Designing a nanobody against a Flavobacterium Cro/C1-type HTH protein

The target is a Cro/C1-type HTH DNA-binding domain-containing protein from Flavobacterium.

Target sequence: MTSCKSKKNNWVYFLCLMQSKIDKIEEEIVQKIFKLALEKFDGNNSLFARKSNCSEASIRRIYNGKQRMTLNMLLKLCDGLEIDLKELIEQI

Starting nanobody, numbered sequentially along the chain: EVQLVESGGGLVQAGESLRLSCAASGSTDGIFGMGWYRQPPGKQREGVAAINLKGDAMYAESVKGRFAISKANAKNTVYLQMNSLRPEDTAVYYCKVDDVDGDYWGQGTQVTVSS

Modelled complex:
């Protein structure tokens, strides 16, 4: 995570702060997905990937933070969890 | 690429406590979760507790309120504190590490709870 306070330009500093907030929201969504999938599939990432029609490798990279979540992927994961998007983002 | 060392199992009486530990070493930069599974005699392996990168803990319903999972981030070590043990908690307990390249499992440690 990049420190926004190290930036000299006020506009660059503002954009950095906005991105940090967005990154935190995405991380919270990813970790909620991790929790729900653990509960539903007992840690079986292959089964979750099959139920979501997406690759296991992509799911693992999203969990680790090496791949960002697209809207398409988010909707696929919701389908595999049998929840809607509103339910997933509740309380975030 | 990830090596796991488990410890802390043994034989105890019902109502007593045990603490399991699992230390991960090797290429640990891809780890996104750690947890504990158990295999009771004659049964399938089942999830017990897990913890994510953020430190959020999750538990099987049968152990909620009795078991506590925690981690020491600097040492890539996860702990399972098992309190108020019951004979039905008797199992081989396995540490599991969730990594970008696959799952890694410990060798298992026996926990036996006598009545």
């Amino acid at each position: 995570m990049t420190s926004c306070k190290s930036k000299k330009n006020n506009w660059v500093y503002f954009l950095c702060l906005m991105q940090s907030k967005i990154d935190k929201i995405e991380e919270e969504i990813v970790q909620k997905i991790f929790k729900l999938a653990l509960e539903k599939f007992d840690g079986n990432n292959s089964l979750f990937a099959r139920k979501s029609n997406c690759s296991e490798a992509s799911i693992r990279r999203i969990y680790n933070g090496k791949q960002r979540m697209t809207l398409n992927m988010l909707l696929k994961l919701c389908d595999g969890l049998e929840i809607d998007l509103k339910e997933l983002i509740e309380q975030i | 690429e990830v090596q796991l060392v488990e410890s802390g199992g043994g034989l105890v009486q019902a109502g007593e406590s045990l603490r399991l530990s699992c230390a991960a070493s090797g290429s640990t930069d891809g780890i996104f979760g750690m947890g504990w599974y158990r295999q009771p005699p004659g049964k399938q392996r089942e999830g017990v507790a897990a913890i994510n990168l953020k430190g959020d803990a999750m538990y099987a319903e049968s152990v909620k309120g009795r078991f506590a999972i925690s981690k020491a981030n600097a040492k890539n070590t996860v702990y399972l504190q098992m309190n108020s043990l019951r004979p039905e908690d008797t199992a081989v307990y396995y540490c599991k590490v969730d990594d970008v390249d696959g799952d890694y499992w410990g060798q298992g440690t026996q926990v036996t709870v006598s009545s």

All structures and binding outcomes here are computational predictions, and none has been measured.

The first candidate changes the nanobody's phenylalanine 32 to tyrosine, asparagine 52 to leucine and methionine 58 to phenylalanine. Phe32, in CDR1, rests against the target's Phe34, Arg60, Tyr63 and Asn64. In CDR2, Asn52 hydrogen-bonds to the target's Gln31, and Met58 lies across its Phe34, Lys35 and Leu38. Computed binding goes up, and this becomes the current lead. Tyr32 adds hydrogen bonds to the target's Asn45 and Arg60, while Leu52 and Phe58 both meet its Gln31 and Phe34. Better nonpolar coverage may help alongside the new bonds, but this comparison cannot divide the credit.

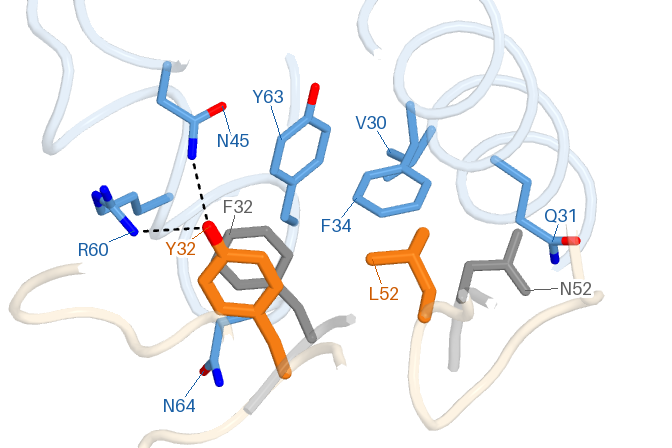
Phenylalanine 32 to tyrosine and asparagine 52 to leucine near the target's Gln31, Phe34, Asn45 and Arg60, with old side chains gray, new ones orange and target residues blue. In every panel, a dashed line is a polar contact in that particular model; the text goes by what most predictions agree on, which may be fewer bonds.

Next, tyrosine 32 to tryptophan replaces the ring that bonds to the target's Asn45 and Arg60. Predicted binding is greatly reduced, and Tyr32 stays. No reliable bound arrangement emerges, so any explanation is tentative: tryptophan lacks the hydroxyl and may be too bulky here.

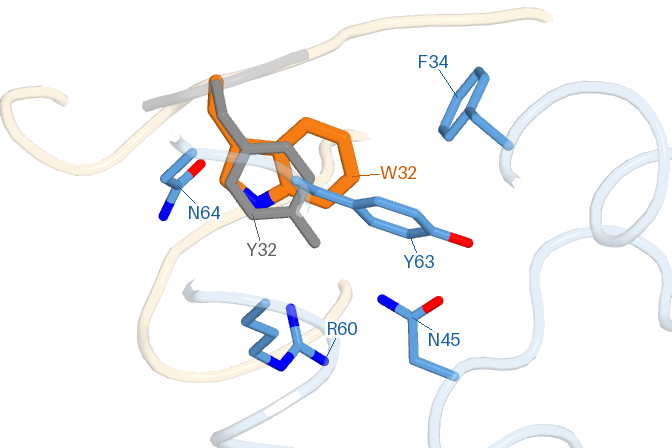
Tyrosine 32 to tryptophan, with the target's Asn45, Arg60, Tyr63 and Asn64.

In CDR3, a candidate pairs aspartate 98 to glutamate with valine 100 to isoleucine. Asp98 only grazes the target's Phe34, and Val100 contacts its Asn64. The pair outperforms the current lead in silico, and both mutations are kept. Glu98 hydrogen-bonds to the target's Asn45, and Ile100 spreads over its Arg61, Asn64 and Lys66. Each side chain gains a carbon, so extra reach plausibly helps at either or both positions.

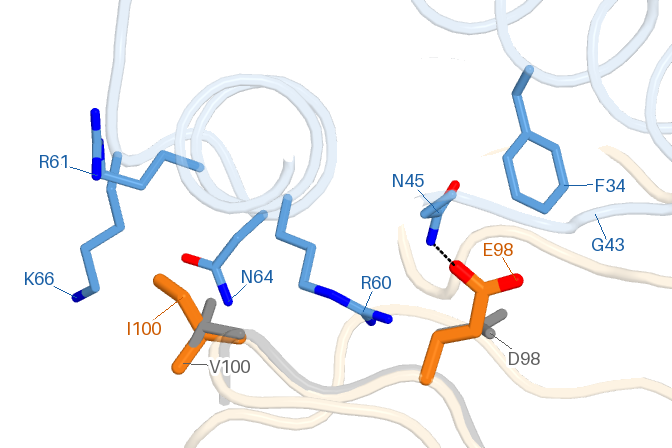
Aspartate 98 to glutamate and valine 100 to isoleucine, with the target's Asn45, Arg61, Asn64 and Lys66.

Isoleucine 51 to asparagine, in CDR2, comes with lysine 96 to glutamine, in CDR3. Ile51 hardly reaches the target's Phe34, while Lys96 hydrogen-bonds to the backbone of its Gly43. The predicted effect is negative, and neither is adopted. Gln96 loses that bond, and the nanobody's Gly30, Tyr32 and Tyr37 lose hydrogen bonds to the target's Asn64, Asn45 and Asp42, respectively. Either the shorter, uncharged glutamine or the polar asparagine could be unsettling the fit.

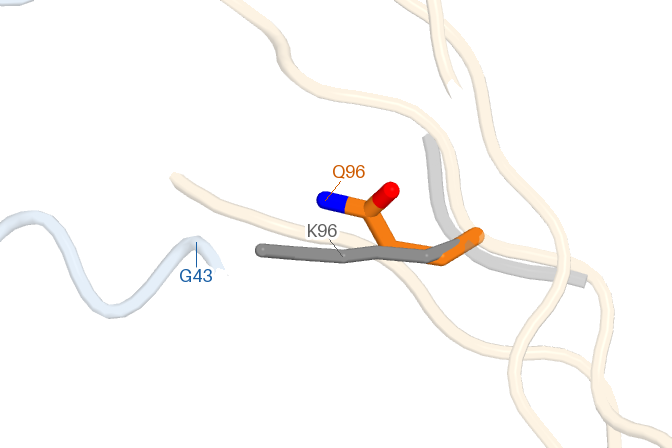
Lysine 96 to glutamine, with the target's Gly43.

Glycine 33 to alanine adds a methyl group at a CDR1 position with no consistent target contact. This is predicted to strengthen binding, and Ala33 joins the current lead. The methyl sits against the target's Phe34, probably filling a small gap beside the ring. Alanine may also steady the backbone.

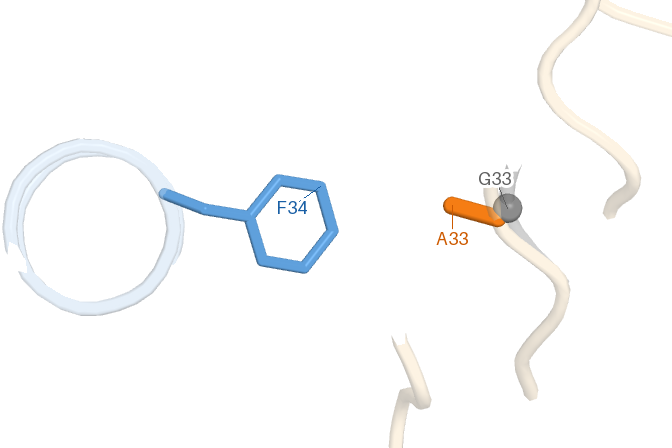
Glycine 33 to alanine, with the target's Phe34.

Another candidate combines tyrosine 32 to aspartate with phenylalanine 58 to tryptophan. Tyr32 lies along the target's Arg60, Tyr63 and Asn64, and Phe58 covers its Gln31, Phe34, Lys35 and Leu38. Computed binding goes down sharply, so both are discarded. The complex is too uncertain to read contacts from. Aspartate removes a broad ring and tryptophan may crowd its site, but their effects cannot be separated.

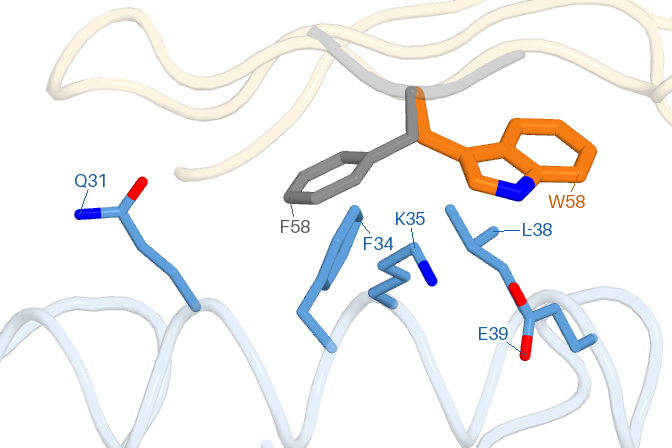
Phenylalanine 58 to tryptophan, overlaid on the earlier design's pose, with the target's Phe34, Lys35 and Leu38.

Alanine 57 to threonine alters a CDR2 residue that does not engage the target. Predicted binding is essentially unchanged, and Ala57 remains. Threonine finds no partner either, which likely explains the result. The nanobody's Ala50 loses touch with the target's Leu38 at no evident cost.

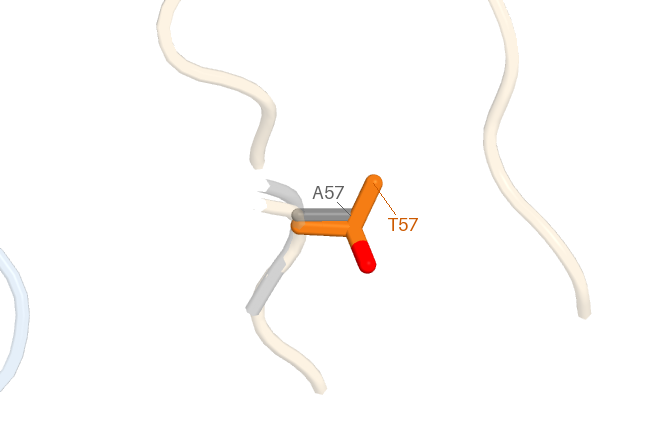
Alanine 57 to threonine, with no target residue close enough to draw.

Next door, aspartate 56 to proline replaces a residue whose backbone hydrogen-bonds to the target's Gln31. Predicted binding is improved, and Pro56 is carried forward. The hydrogen bond disappears, and the proline ring rests on that glutamine instead. Close contact and a stiffer CDR2 loop may together be worth more than the lost bond.

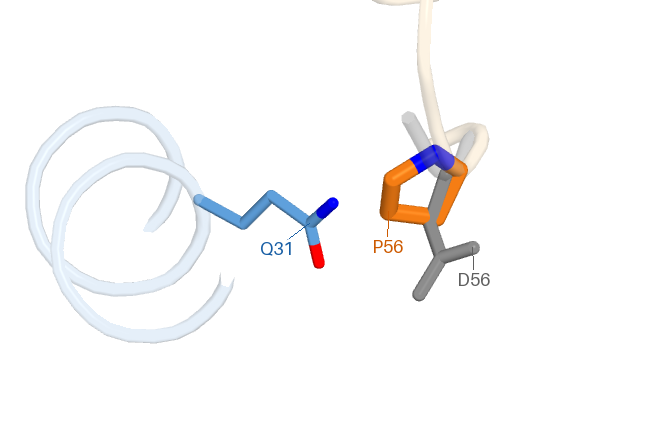
Aspartate 56 to proline, with the target's Gln31.

Tyrosine 32 to leucine puts an aliphatic side chain where the ring and hydroxyl engage the target's Asn45, Arg60, Tyr63 and Asn64. The candidate underperforms by a wide margin in silico, leaving tyrosine in place. Leucine still touches the target's Arg60, Tyr63 and Asn64, but makes neither hydrogen bond. Taken with the tryptophan result, this suggests that the site wants tyrosine's particular combination of flat shape, size and polar tip.

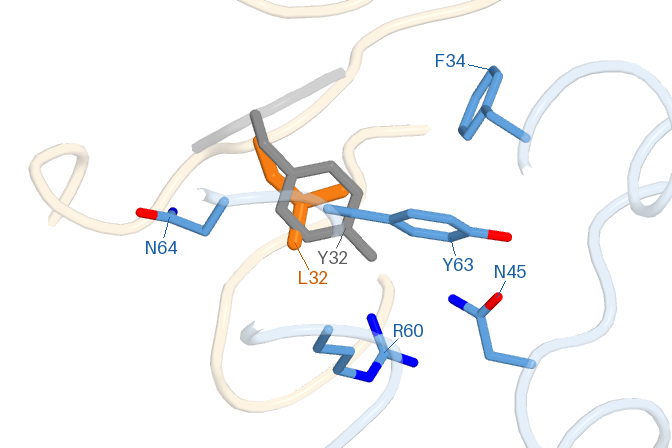
Tyrosine 32 to leucine, with the target's Asn45, Arg60, Tyr63 and Asn64.

Glycine 102 to glutamate introduces a charge where CDR3 just brushes the target's Arg60. Computed binding holds about level, and the current lead stands. Glu102 bonds to that arginine through a backbone hydrogen bond but forms no salt bridge, so the added charge seems to go unused.

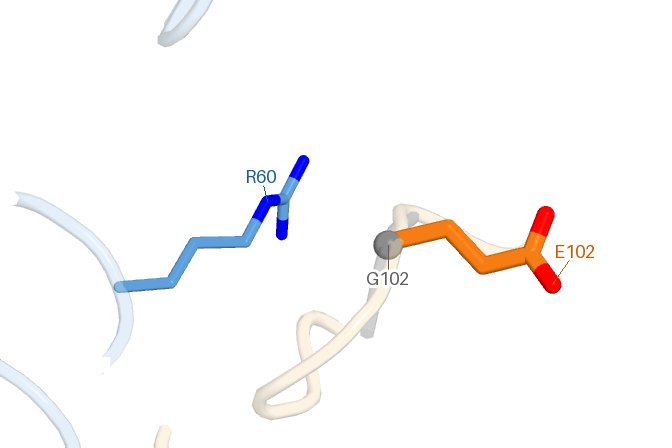
Glycine 102 to glutamate, with the target's Arg60.

Two reversions come together in phenylalanine 58 to methionine and glutamate 98 to aspartate. Phe58 covers the target's Phe34, Lys35 and Leu38, and Glu98 bonds to its Asn45. The combination is predicted to weaken binding and is set aside. Met58 keeps the same neighbors, whereas Asp98 loses the bond, apparently falling short. The lost bond is the tempting explanation, but either mutation could be responsible.

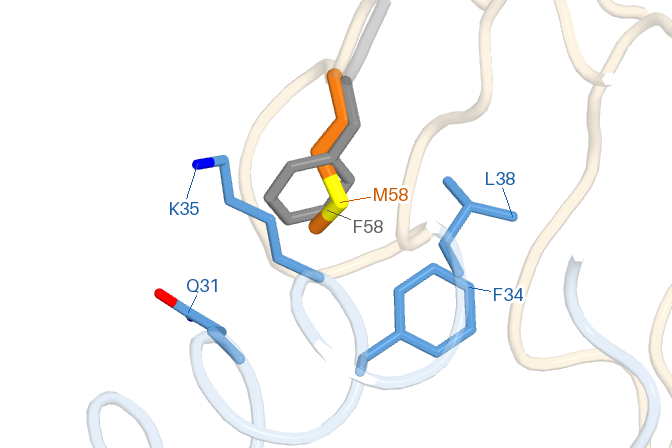
Phenylalanine 58 to methionine, with the target's Phe34, Lys35 and Leu38.

Glycine 30 to aspartate changes a CDR1 residue whose backbone bonds to the target's Asn64. The predicted effect is roughly neutral, so Gly30 is retained. Asp30 preserves that bond and adds a salt bridge to the target's Lys66, while the nanobody's Tyr32 loses its bond to Asn45. The gain and loss may cancel, or the salt bridge may be worth little in competition with water.

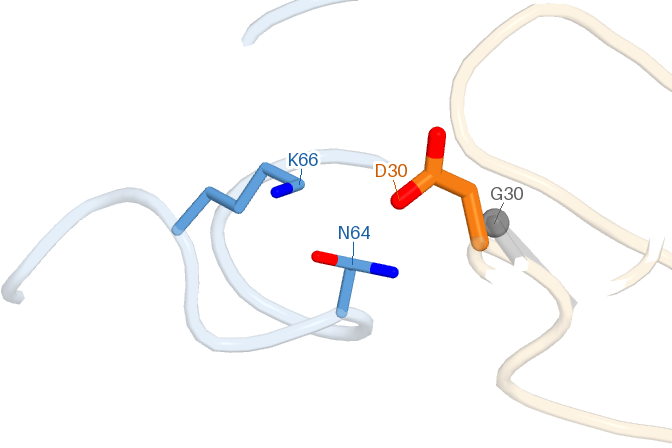
Glycine 30 to aspartate, with the target's Asn64 and Lys66.

Phenylalanine 58 to methionine now appears alone, again replacing the ring over the target's Phe34, Lys35 and Leu38. Computed binding goes down, and Phe58 stays. Methionine reaches the same residues, so the contacts reveal little. The nanobody's Ala50 parts from the target's Leu38, but that also happens harmlessly with Thr57. A rigid ring probably fits this nonpolar patch better than a flexible chain.

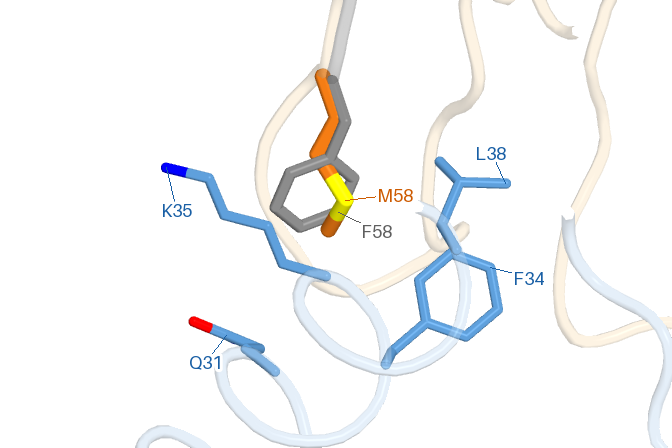
Phenylalanine 58 to methionine as a single mutation, with the target's Gln31, Phe34, Lys35 and Leu38.

Glycine 102 to isoleucine places a branched, nonpolar group at the position skirting the target's Arg60. Predicted binding scarcely moves, and the mutation is not kept. Isoleucine's contact is just as marginal. Since glutamate is also tolerated, this side chain probably matters little to the interface.

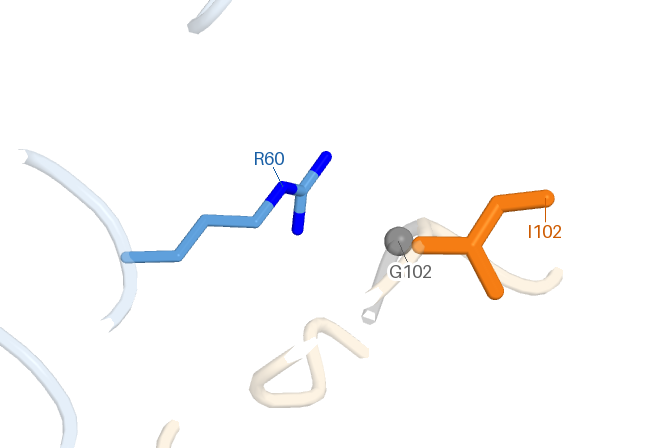
Glycine 102 to isoleucine, with the target's Arg60.

One candidate combines phenylalanine 58 to histidine, glutamate 98 to aspartate and isoleucine 100 to valine. The outgoing residues contact, respectively, the target's Phe34, Lys35 and Leu38; its Asn45; and its Arg61, Asn64 and Lys66. The predicted effect is strongly negative, and the current lead is unchanged. His58 gains a hydrogen bond to the target's Gln31, but Asp98 no longer reaches Asn45 and Val100 retains only Asn64. A more polar ring on a nonpolar patch may compound the loss of reach in CDR3, though no mutation can be singled out.

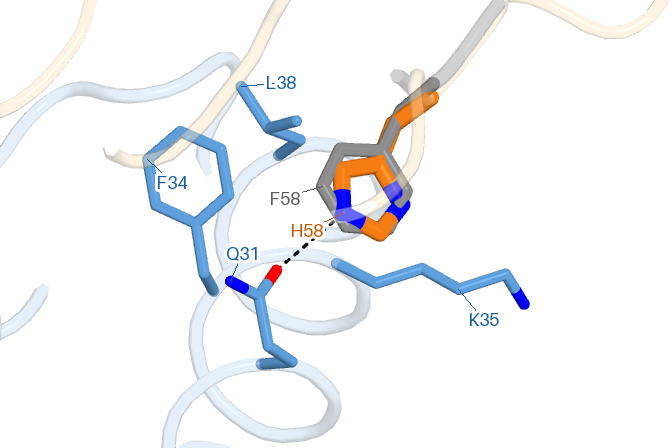
Phenylalanine 58 to histidine, with the target's Gln31, Phe34, Lys35 and Leu38.

Aspartate 101 to serine removes a CDR3 charge that only skims the target's Arg60. The candidate performs about as well as the current lead in silico, and Asp101 stays. Serine makes no lasting contact, suggesting that the aspartate contributes little.

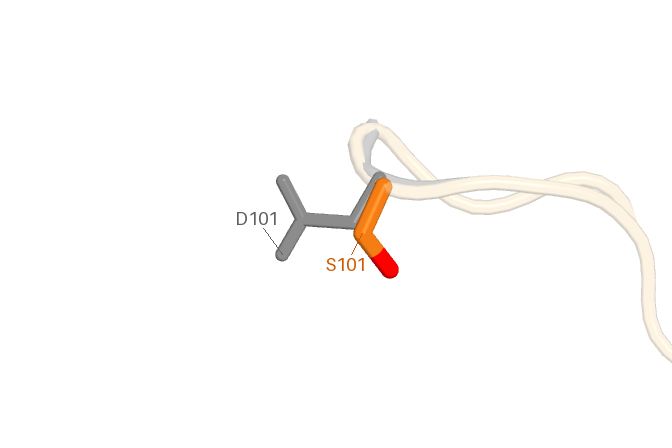
Aspartate 101 to serine, with no target residue near enough to show.

The best design overall carries Tyr32, Ala33, Leu52, Pro56, Phe58, Glu98 and Ile100. It far outperforms the starting nanobody in silico, and its interface is predicted with confidence.

Final sequence: EVQLVESGGGLVQAGESLRLSCAASGSTDGIYAMGWYRQPPGKQREGVAAILLKGPAFYAESVKGRFAISKANAKNTVYLQMNSLRPEDTAVYYCKVEDIDGDYWGQGTQVTVSS

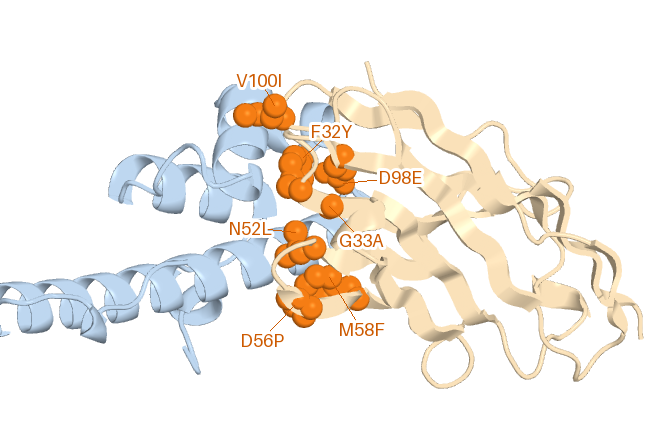
The whole final complex, with the target pale blue, the nanobody pale orange and side chains that differ from the start as orange spheres.

The predictions favor close nonpolar coverage of the target's helical stretch containing Gln31, Phe34, Lys35 and Leu38. On the nanobody, that means phenylalanine at 58, alanine at 33 and proline at 56, each supported by a single mutation, with Leu52 alongside. They also favor tyrosine at 32, lying against the target's Arg60, Tyr63 and Asn64 and bonding to Asn45 and Arg60. In CDR3, the longer Glu98 and Ile100 are favored as a pair.

Polar contacts present from the start complete the modelled interface: the nanobody's Tyr37 and Gly47 with the target's Asp42, Lys96 with Gly43, Gly30 with Asn64, and Asp99 and Asp103 with Arg60. The predictions argue against tryptophan or leucine at nanobody position 32 and methionine at 58. They also disfavor the combinations that put histidine or tryptophan at 58, aspartate at 32, asparagine at 51 with glutamine at 96, or shorter side chains at 98 and 100. The substitutions tried at 30, 57, 101 and 102 bring no predicted gain, even when they add a salt bridge.